A methionine on a helix of the Thermodesulfibium ribonuclease P protein component, the target, lay at the heart of the site, with several aromatic side chains of a nanobody binder gathered around it. All structures and changes in binding described here were computed, not measured.

Target sequence (from Thermodesulfobium): MIHKSALISNSKEILRVFNSKKREGHYVNIFYRPSLYSRVCVIVSKKVSKSSVKRNYMKRFIKSFFIMDFLYNTDRRNFFDIIILVKKPFCKTNKGEVYQELKRLCKDL

Starting nanobody: DVQLQESGGGLVQAGGSLRLSCAASGSFFDAFQVGWWRQAPGKEREFVARIITPTIPILADSVKGRFTISIDSAENTLALQMNRLKPEDTAVYYCFAFLDDLYWGQGTQVTVSS

Predicted complex (target, then binder):
Amino acid sequence: MIHKSALISNSKEILRVFNSKKREGHYVNIFYRPSLYSRVCVIVSKKVSKSSVKRNYMKRFIKSFFIMDFLYNTDRRNFFDIIILVKKPFCKTNKGEVYQELKRLCKDL
Amino acid sequence: DVQLQESGGGLVQAGGSLRLSCAASGSFFDAFQVGWWRQAPGKEREFVARIITPTIPILADSVKGRFTISIDSAENTLALQMNRLKPEDTAVYYCFAFLDDLYWGQGTQVTVSS
Repeated sequence: MIHKSALISNSKEILRVFNSKKREGHYVNIFYRPSLYSRVCVIVSKKVSKSSVKRNYMKRFIKSFFIMDFLYNTDRRNFFDIIILVKKPFCKTNKGEVYQELKRLCKDL
Repeated sequence: DVQLQESGGGLVQAGGSLRLSCAASGSFFDAFQVGWWRQAPGKEREFVARIITPTIPILADSVKGRFTISIDSAENTLALQMNRLKPEDTAVYYCFAFLDDLYWGQGTQVTVSS
């Protein structure tokens, strides 16, 4: 359950985040800008996977990372609008690598 | 809907051990993350341990080396083995599972006396 107030909801806000800071990984890129509270946009294009089932799986997993590591992380002191863009497909067997990559990309945020 | 039920809480002396279990109405391996949170009196809820399914454990720094988290696939139970318990581990412990949504158990009390 992700509350709609934790989603980046309009194209102008999304564009501002895309034009801000960027960190690149193998499976994902993240784009982020400081904010009063953290919000997320997860993007998985059809170029990454033609299967809507697989795209939804990847989106749901990445949202679980955001919820657990940004929203429910009581140690967090800095908040961001963040876009998580999937560049390469992943599935059940290698999503752990994606999780570790997200932790690394979000280190010190 | 996933229903979660914790068991194994109780009173234990400092230095002792407890094993918490969580039963679920669905497979833990269908979730993205499963684990344990705790809430001590007068404090905010805090993360204890979780598994990025199927196998990758993540533990809070305060419990590393003392606690172990695992899923028993045959029994479909999530376990938290708690060793070398300290009074500061006193809390209500909640099982959670993240599928499409975040599901919580009702909690089990752990009390560690000095």

That methionine, Met68, met binder residues Gln33 in CDR1, Trp37 in the framework, and Phe96 and Phe98 in CDR3. CDR2 lay against target Lys95, Gly96 and Tyr99. Numbering runs sequentially along each chain, and every mutation was in the binder.

## Candidate 1

Phe32→Trp and Asp101→Arg were assessed together, and the binder was predicted to fall far short of the starting design. Phe32 in CDR1 had nestled among target Tyr57, Arg60, Phe61 and Ser64, while Asp101 in CDR3 had hydrogen-bonded to the backbone of target Met1. The variant could not be placed reliably. The larger indole may have crowded its niche, but the mutations were not separated.

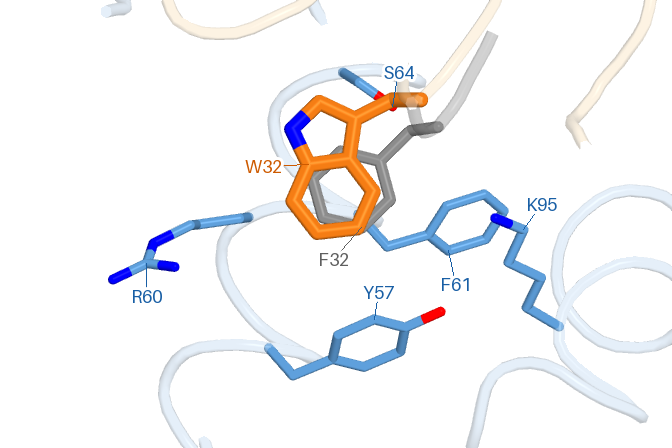
Phe32→Trp, with the old side chain gray, the new one orange, and target Tyr57, Arg60, Phe61 and Ser64 blue. In every panel, a dashed line is a polar contact in that particular model; the description keeps to bonds found in a majority of the models.

## Candidate 2

Phe32→Lys with Arg50→Ile: a far worse predicted binder, with no dependable pose. Arg50 in CDR2 had formed a salt bridge with target Asp69 and a hydrogen bond to target Tyr99, neither possible for an isoleucine side chain. Lysine also replaced a ring with a positive charge near target Arg60. Either change could have been responsible.

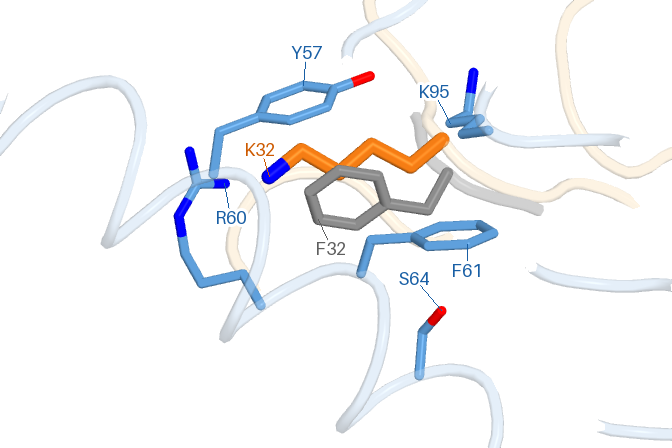
Phe32→Lys, overlaid on the earlier pose, with target Tyr57, Arg60, Phe61 and Ser64.

## Candidate 3

The binder was modified through Pro54→Trp, and its predicted affinity fell steeply. This CDR2 proline had only grazed target Lys92 and Lys95, so lost contacts hardly explained why the pose became uncertain. Its rigid ring may have shaped the loop, or tryptophan may have lacked room.

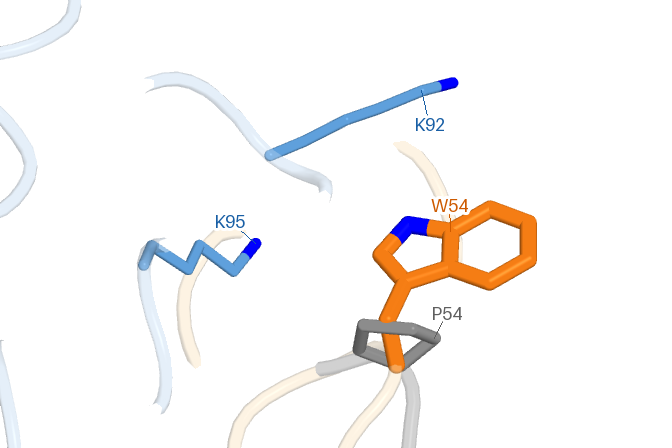
Pro54→Trp near target Lys92 and Lys95.

## Candidate 4

Next to the starting design, the variant with Ile58→Leu and Asp101→Arg was predicted to bind better. Leu58 in CDR2 kept the packing against target Tyr99 and also reached target Lys103. Arg101 gave up the hold on target Met1, and binder Asp100 lost its salt bridge to target Arg60, so the contacts did not clearly explain the gain. Both mutations entered the working design.

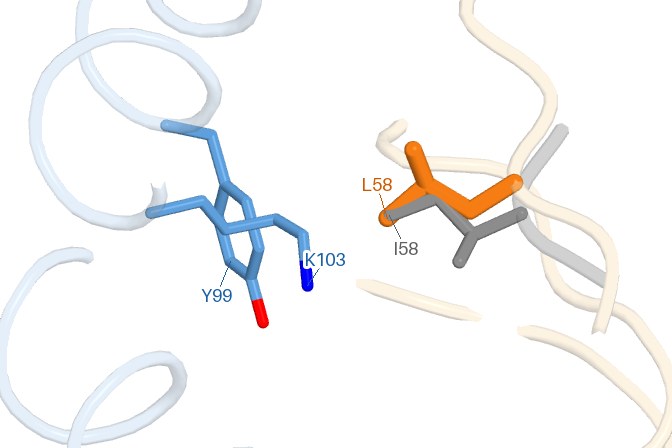
Ile58→Leu beside target Tyr99 and Lys103.

## Candidate 5

As a result of Ile56→Leu, computed affinity increased. In CDR2, isoleucine had rested on target Gly96, and leucine touched both Gly96 and Gln100. Branching farther from the backbone probably let it reach the next turn of the target helix. The mutation was kept.

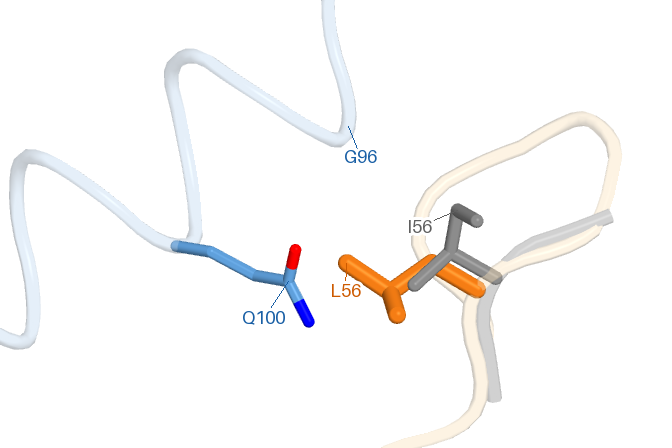
Ile56→Leu against target Gly96 and Gln100.

## Candidate 6

Given Thr53→Pro, the binder was expected to bind much like the working design. This CDR2 position lost its side-chain hydrogen bond to target Lys95 but kept the backbone one. Gains elsewhere, including a salt bridge from binder Asp30 to target Lys92, may have offset the loss. The candidate was set aside.

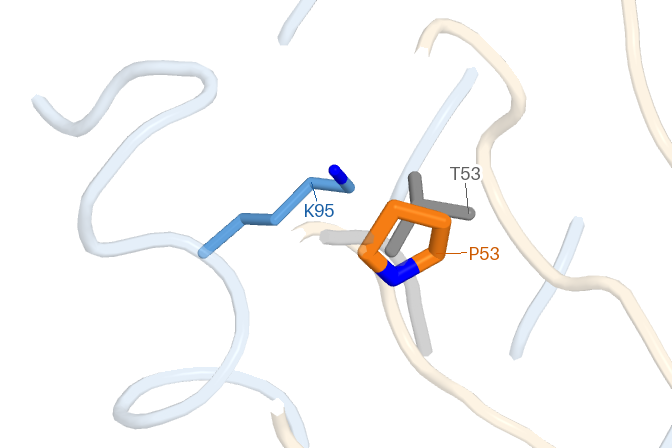
Thr53→Pro beside target Lys95.

## Candidate 7

Phe29→Leu, Thr53→Pro, Thr55→Asp and Leu58→Ile were assessed, and the binder was predicted to outperform the working design. Position 29 in CDR1 lost its backbone hydrogen bond to target Lys92, and position 55 had no lasting contact before or after. Pro53 kept the backbone bond to target Lys95, and the restored Ile58 still leaned on target Tyr99.

Binder Asp30 gained the salt bridge to Lys92, binder Arg50 a hydrogen bond to Tyr99, and binder Ile52 packing against Lys95. Arg50 also escaped the nearby positive charge of target Lys103, while binder Gln33 lost touch with Tyr99. Proline alone had brought the same new contacts without benefit, so no single mutation earned the credit. All four were carried forward.

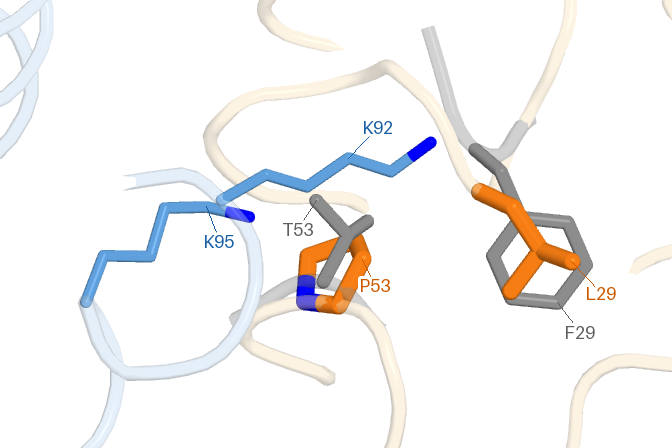
Thr53→Pro and Phe29→Leu with target Lys92 and Lys95.

## Candidate 8

Gln33→Lys: a far worse binder in the prediction. Glutamine had hydrogen-bonded to the backbone and side chain of target Ser64 while lying against Met68. Its amide can both donate and accept hydrogen bonds, whereas lysine's charged tip only donates, which may be why no convincing pose emerged.

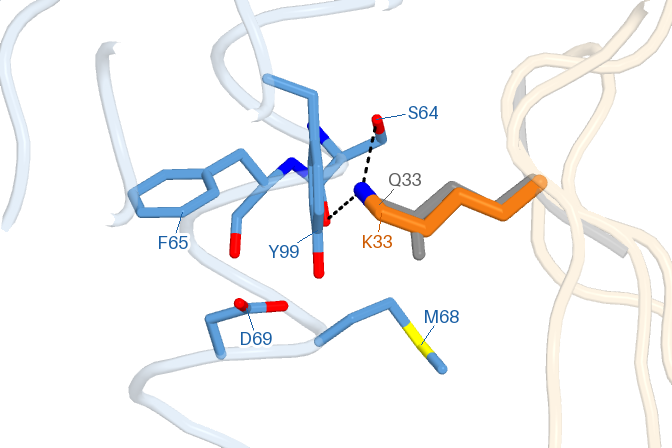
Gln33→Lys among target Ser64, Phe65, Met68, Asp69 and Tyr99.

## Candidate 9

Through Ala31→Glu and Phe32→Met, CDR1 was altered, and modelled affinity dropped sharply. Ala31 had only brushed target Lys95, while Phe32 had filled the niche by target Tyr57 and Phe61. With the variant's placement unresolved, both the added charge and the loss of a flat ring remained plausible causes.

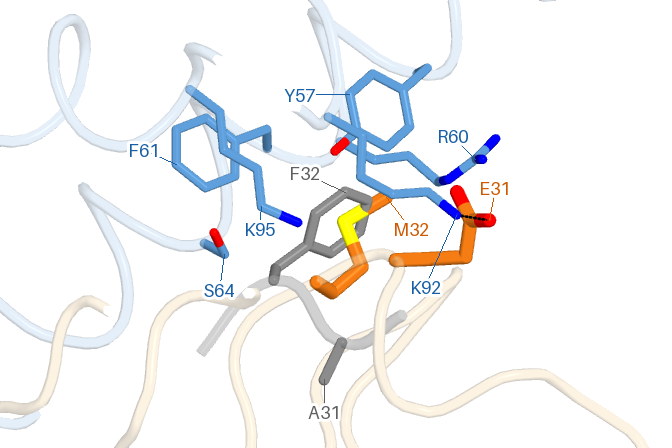
Phe32→Met and Ala31→Glu with target Tyr57, Arg60, Phe61 and Lys95.

## Candidate 10

Compared with the working design, the Ala31→Asp variant was predicted to bind far worse, and it had no reliable pose. Nearby target Lys95 might have seemed a natural partner for an acid. Perhaps the short carboxylate had to shed water without reaching a good salt-bridge geometry, though alanine's faint contact gave little evidence.

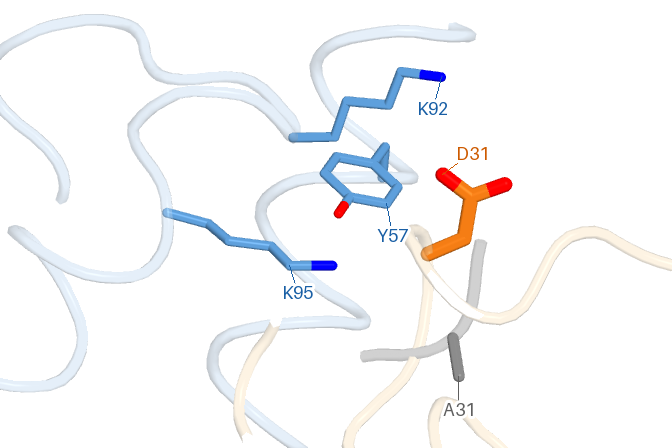
Ala31→Asp near target Tyr57, Lys92 and Lys95.

## Candidate 11

After Arg101→Met, predicted affinity held about level. Both side chains merely skimmed target Met1, suggesting that this CDR3 position contributed little with either. Arginine stayed.

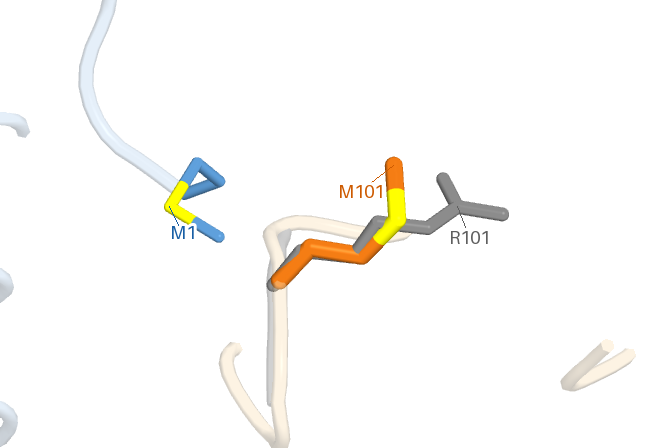
Arg101→Met near target Met1.

## Candidate 12

With Pro54→His and Phe98→Asp, the binder was expected to bind far worse. Phe98 had covered target Ser64, Ile67 and Met68, a largely nonpolar patch probably ill suited to a carboxylate. Pro54 had scarcely met target Lys92, but its replacement may have disturbed CDR2. No trustworthy complex was available to distinguish these effects.

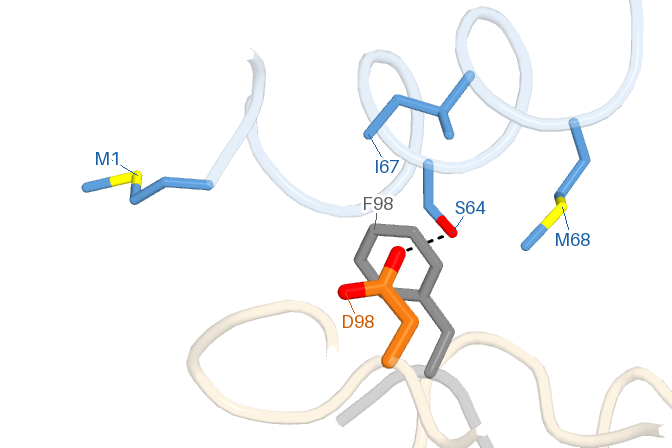
Phe98→Asp against target Ser64, Ile67 and Met68.

## Candidate 13

Asp30→Glu, Ala31→Asp, Arg50→Val and Arg101→Phe were assessed, and in computed binding the variant greatly underperformed the working design. Its pose was uncertain. Valine could not replace the Arg50 salt bridge to target Asp69, and Asp31 had already been damaging alone. Glu30 kept the charge that had paired with target Lys92, and position 101 had been peripheral, making these less likely causes.

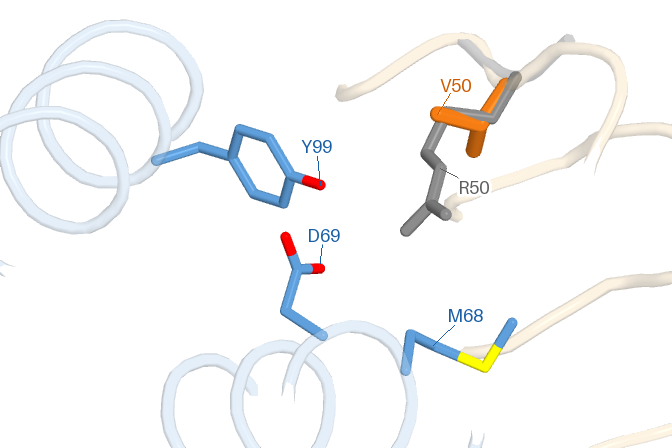
Arg50→Val, overlaid on the earlier pose, with target Met68, Asp69 and Tyr99.

## Candidate 14

Ala31→Trp with Arg50→Val: a worse predicted binder. Val50 lost the links to target Asp69 and Tyr99, the likely cost, although binder Gln33 picked up packing and a hydrogen bond with Tyr99. Trp31, like alanine, only grazed target Lys95. That such bulk still allowed a pose suggested that the trouble with acids at position 31 was charge more than size.

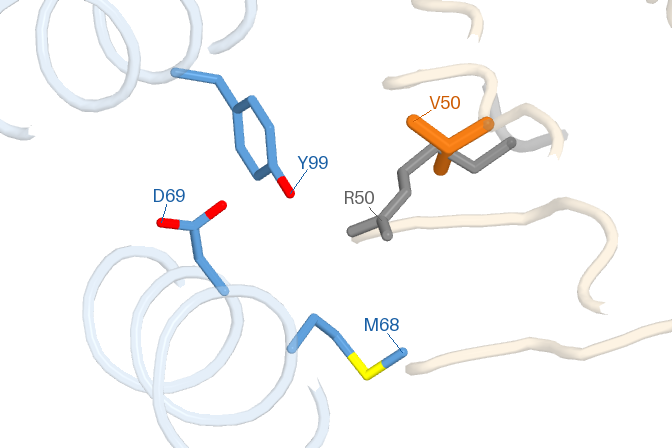
Arg50→Val beside target Met68, Asp69 and Tyr99.

## Candidate 15

CDR3 was modified through Leu102→Val, and predicted affinity remained roughly steady. The shorter side chain kept target Met68 but no longer reached target Tyr72. Binder Trp104 gained contact with Met68, possibly compensating. Leucine was retained.

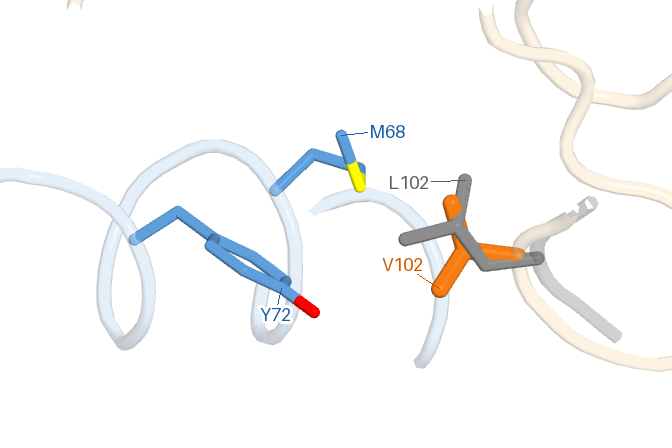
Leu102→Val with target Met68 and Tyr72.

## Candidate 16

Beside the working design, the variant with Phe32→Arg, Gln33→Ser, Phe96→Val and Phe98→Asn was computed to bind far worse. The original residues had lined the target surface from Tyr57 to Met68, and their replacements yielded no credible arrangement. Removing so much aromatic surface along with the glutamine amide probably undid the central packing.

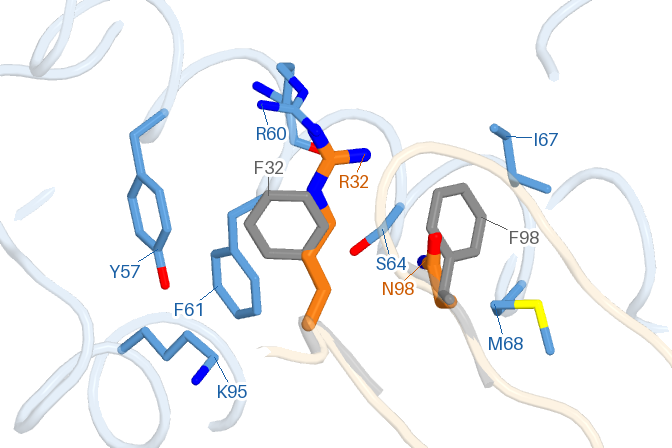
Phe32→Arg and Phe98→Asn, overlaid on the earlier pose, with target Tyr57, Arg60, Phe61, Ile67 and Met68.

## Candidate 17

As a result of Asp30→Gln, Phe32→Leu, Arg50→Phe and Ile58→Val, predicted affinity decreased greatly. Leu32 and Val58 kept their predecessors' partners, though with smaller side chains. Gln30 reduced the salt bridge with target Lys92 to a hydrogen bond, and Phe50 rested on target Tyr99 without pairing with Asp69. The lost charge pairs and perhaps looser packing apparently outweighed a new backbone hydrogen bond from binder Leu99 to target Arg60.

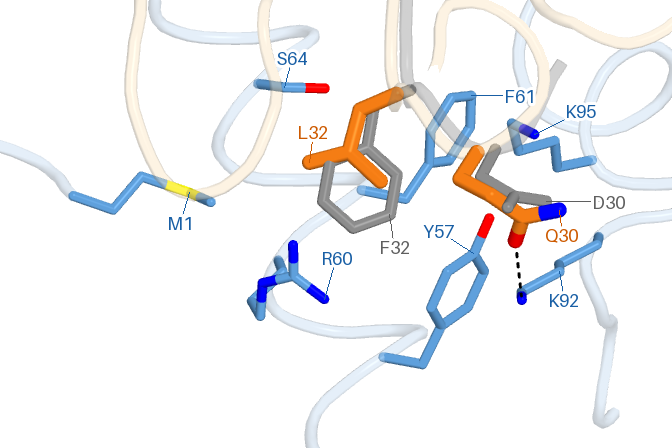
Phe32→Leu and Asp30→Gln with target Tyr57, Arg60, Phe61, Ser64 and Lys92.

## What the predictions favored

Candidate 7 was the best design, predicted to bind far better than the start. It carried Phe29→Leu, Thr53→Pro, Thr55→Asp, Ile56→Leu and Asp101→Arg.

Final nanobody: DVQLQESGGGLVQAGGSLRLSCAASGSFLDAFQVGWWRQAPGKEREFVARIIPPDLPILADSVKGRFTISIDSAENTLALQMNRLKPEDTAVYYCFAFLDRLYWGQGTQVTVSS

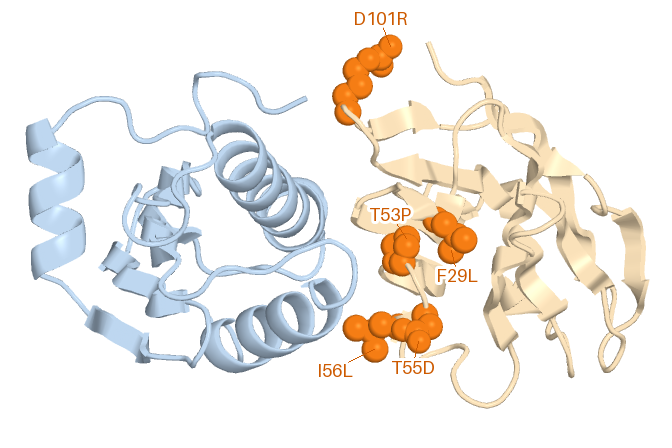
The final complex, with the target pale blue, the binder pale orange, and side chains that differ from the start as orange spheres.

The predictions favored a hydrophobic cover over target Met68 and Tyr72, supplied by binder Trp37, Phe96, Phe98, Leu102 and Trp104, although the tryptophans were never varied. They favored the Gln33 amide at target Ser64 and leucine at 56, reaching target Gln100. Phe32 by target Tyr57 and Phe61, Arg50 opposite target Asp69, and Asp30 opposite target Lys92 also appeared worth keeping, though these, like Phe96 and Phe98, were changed only in combination.

There was some latitude at binder positions 53, 58, 101 and 102. The predictions argued against an acid at 31, lysine at 33, a bulky replacement for Pro54, and polar substitutes for the central phenylalanines.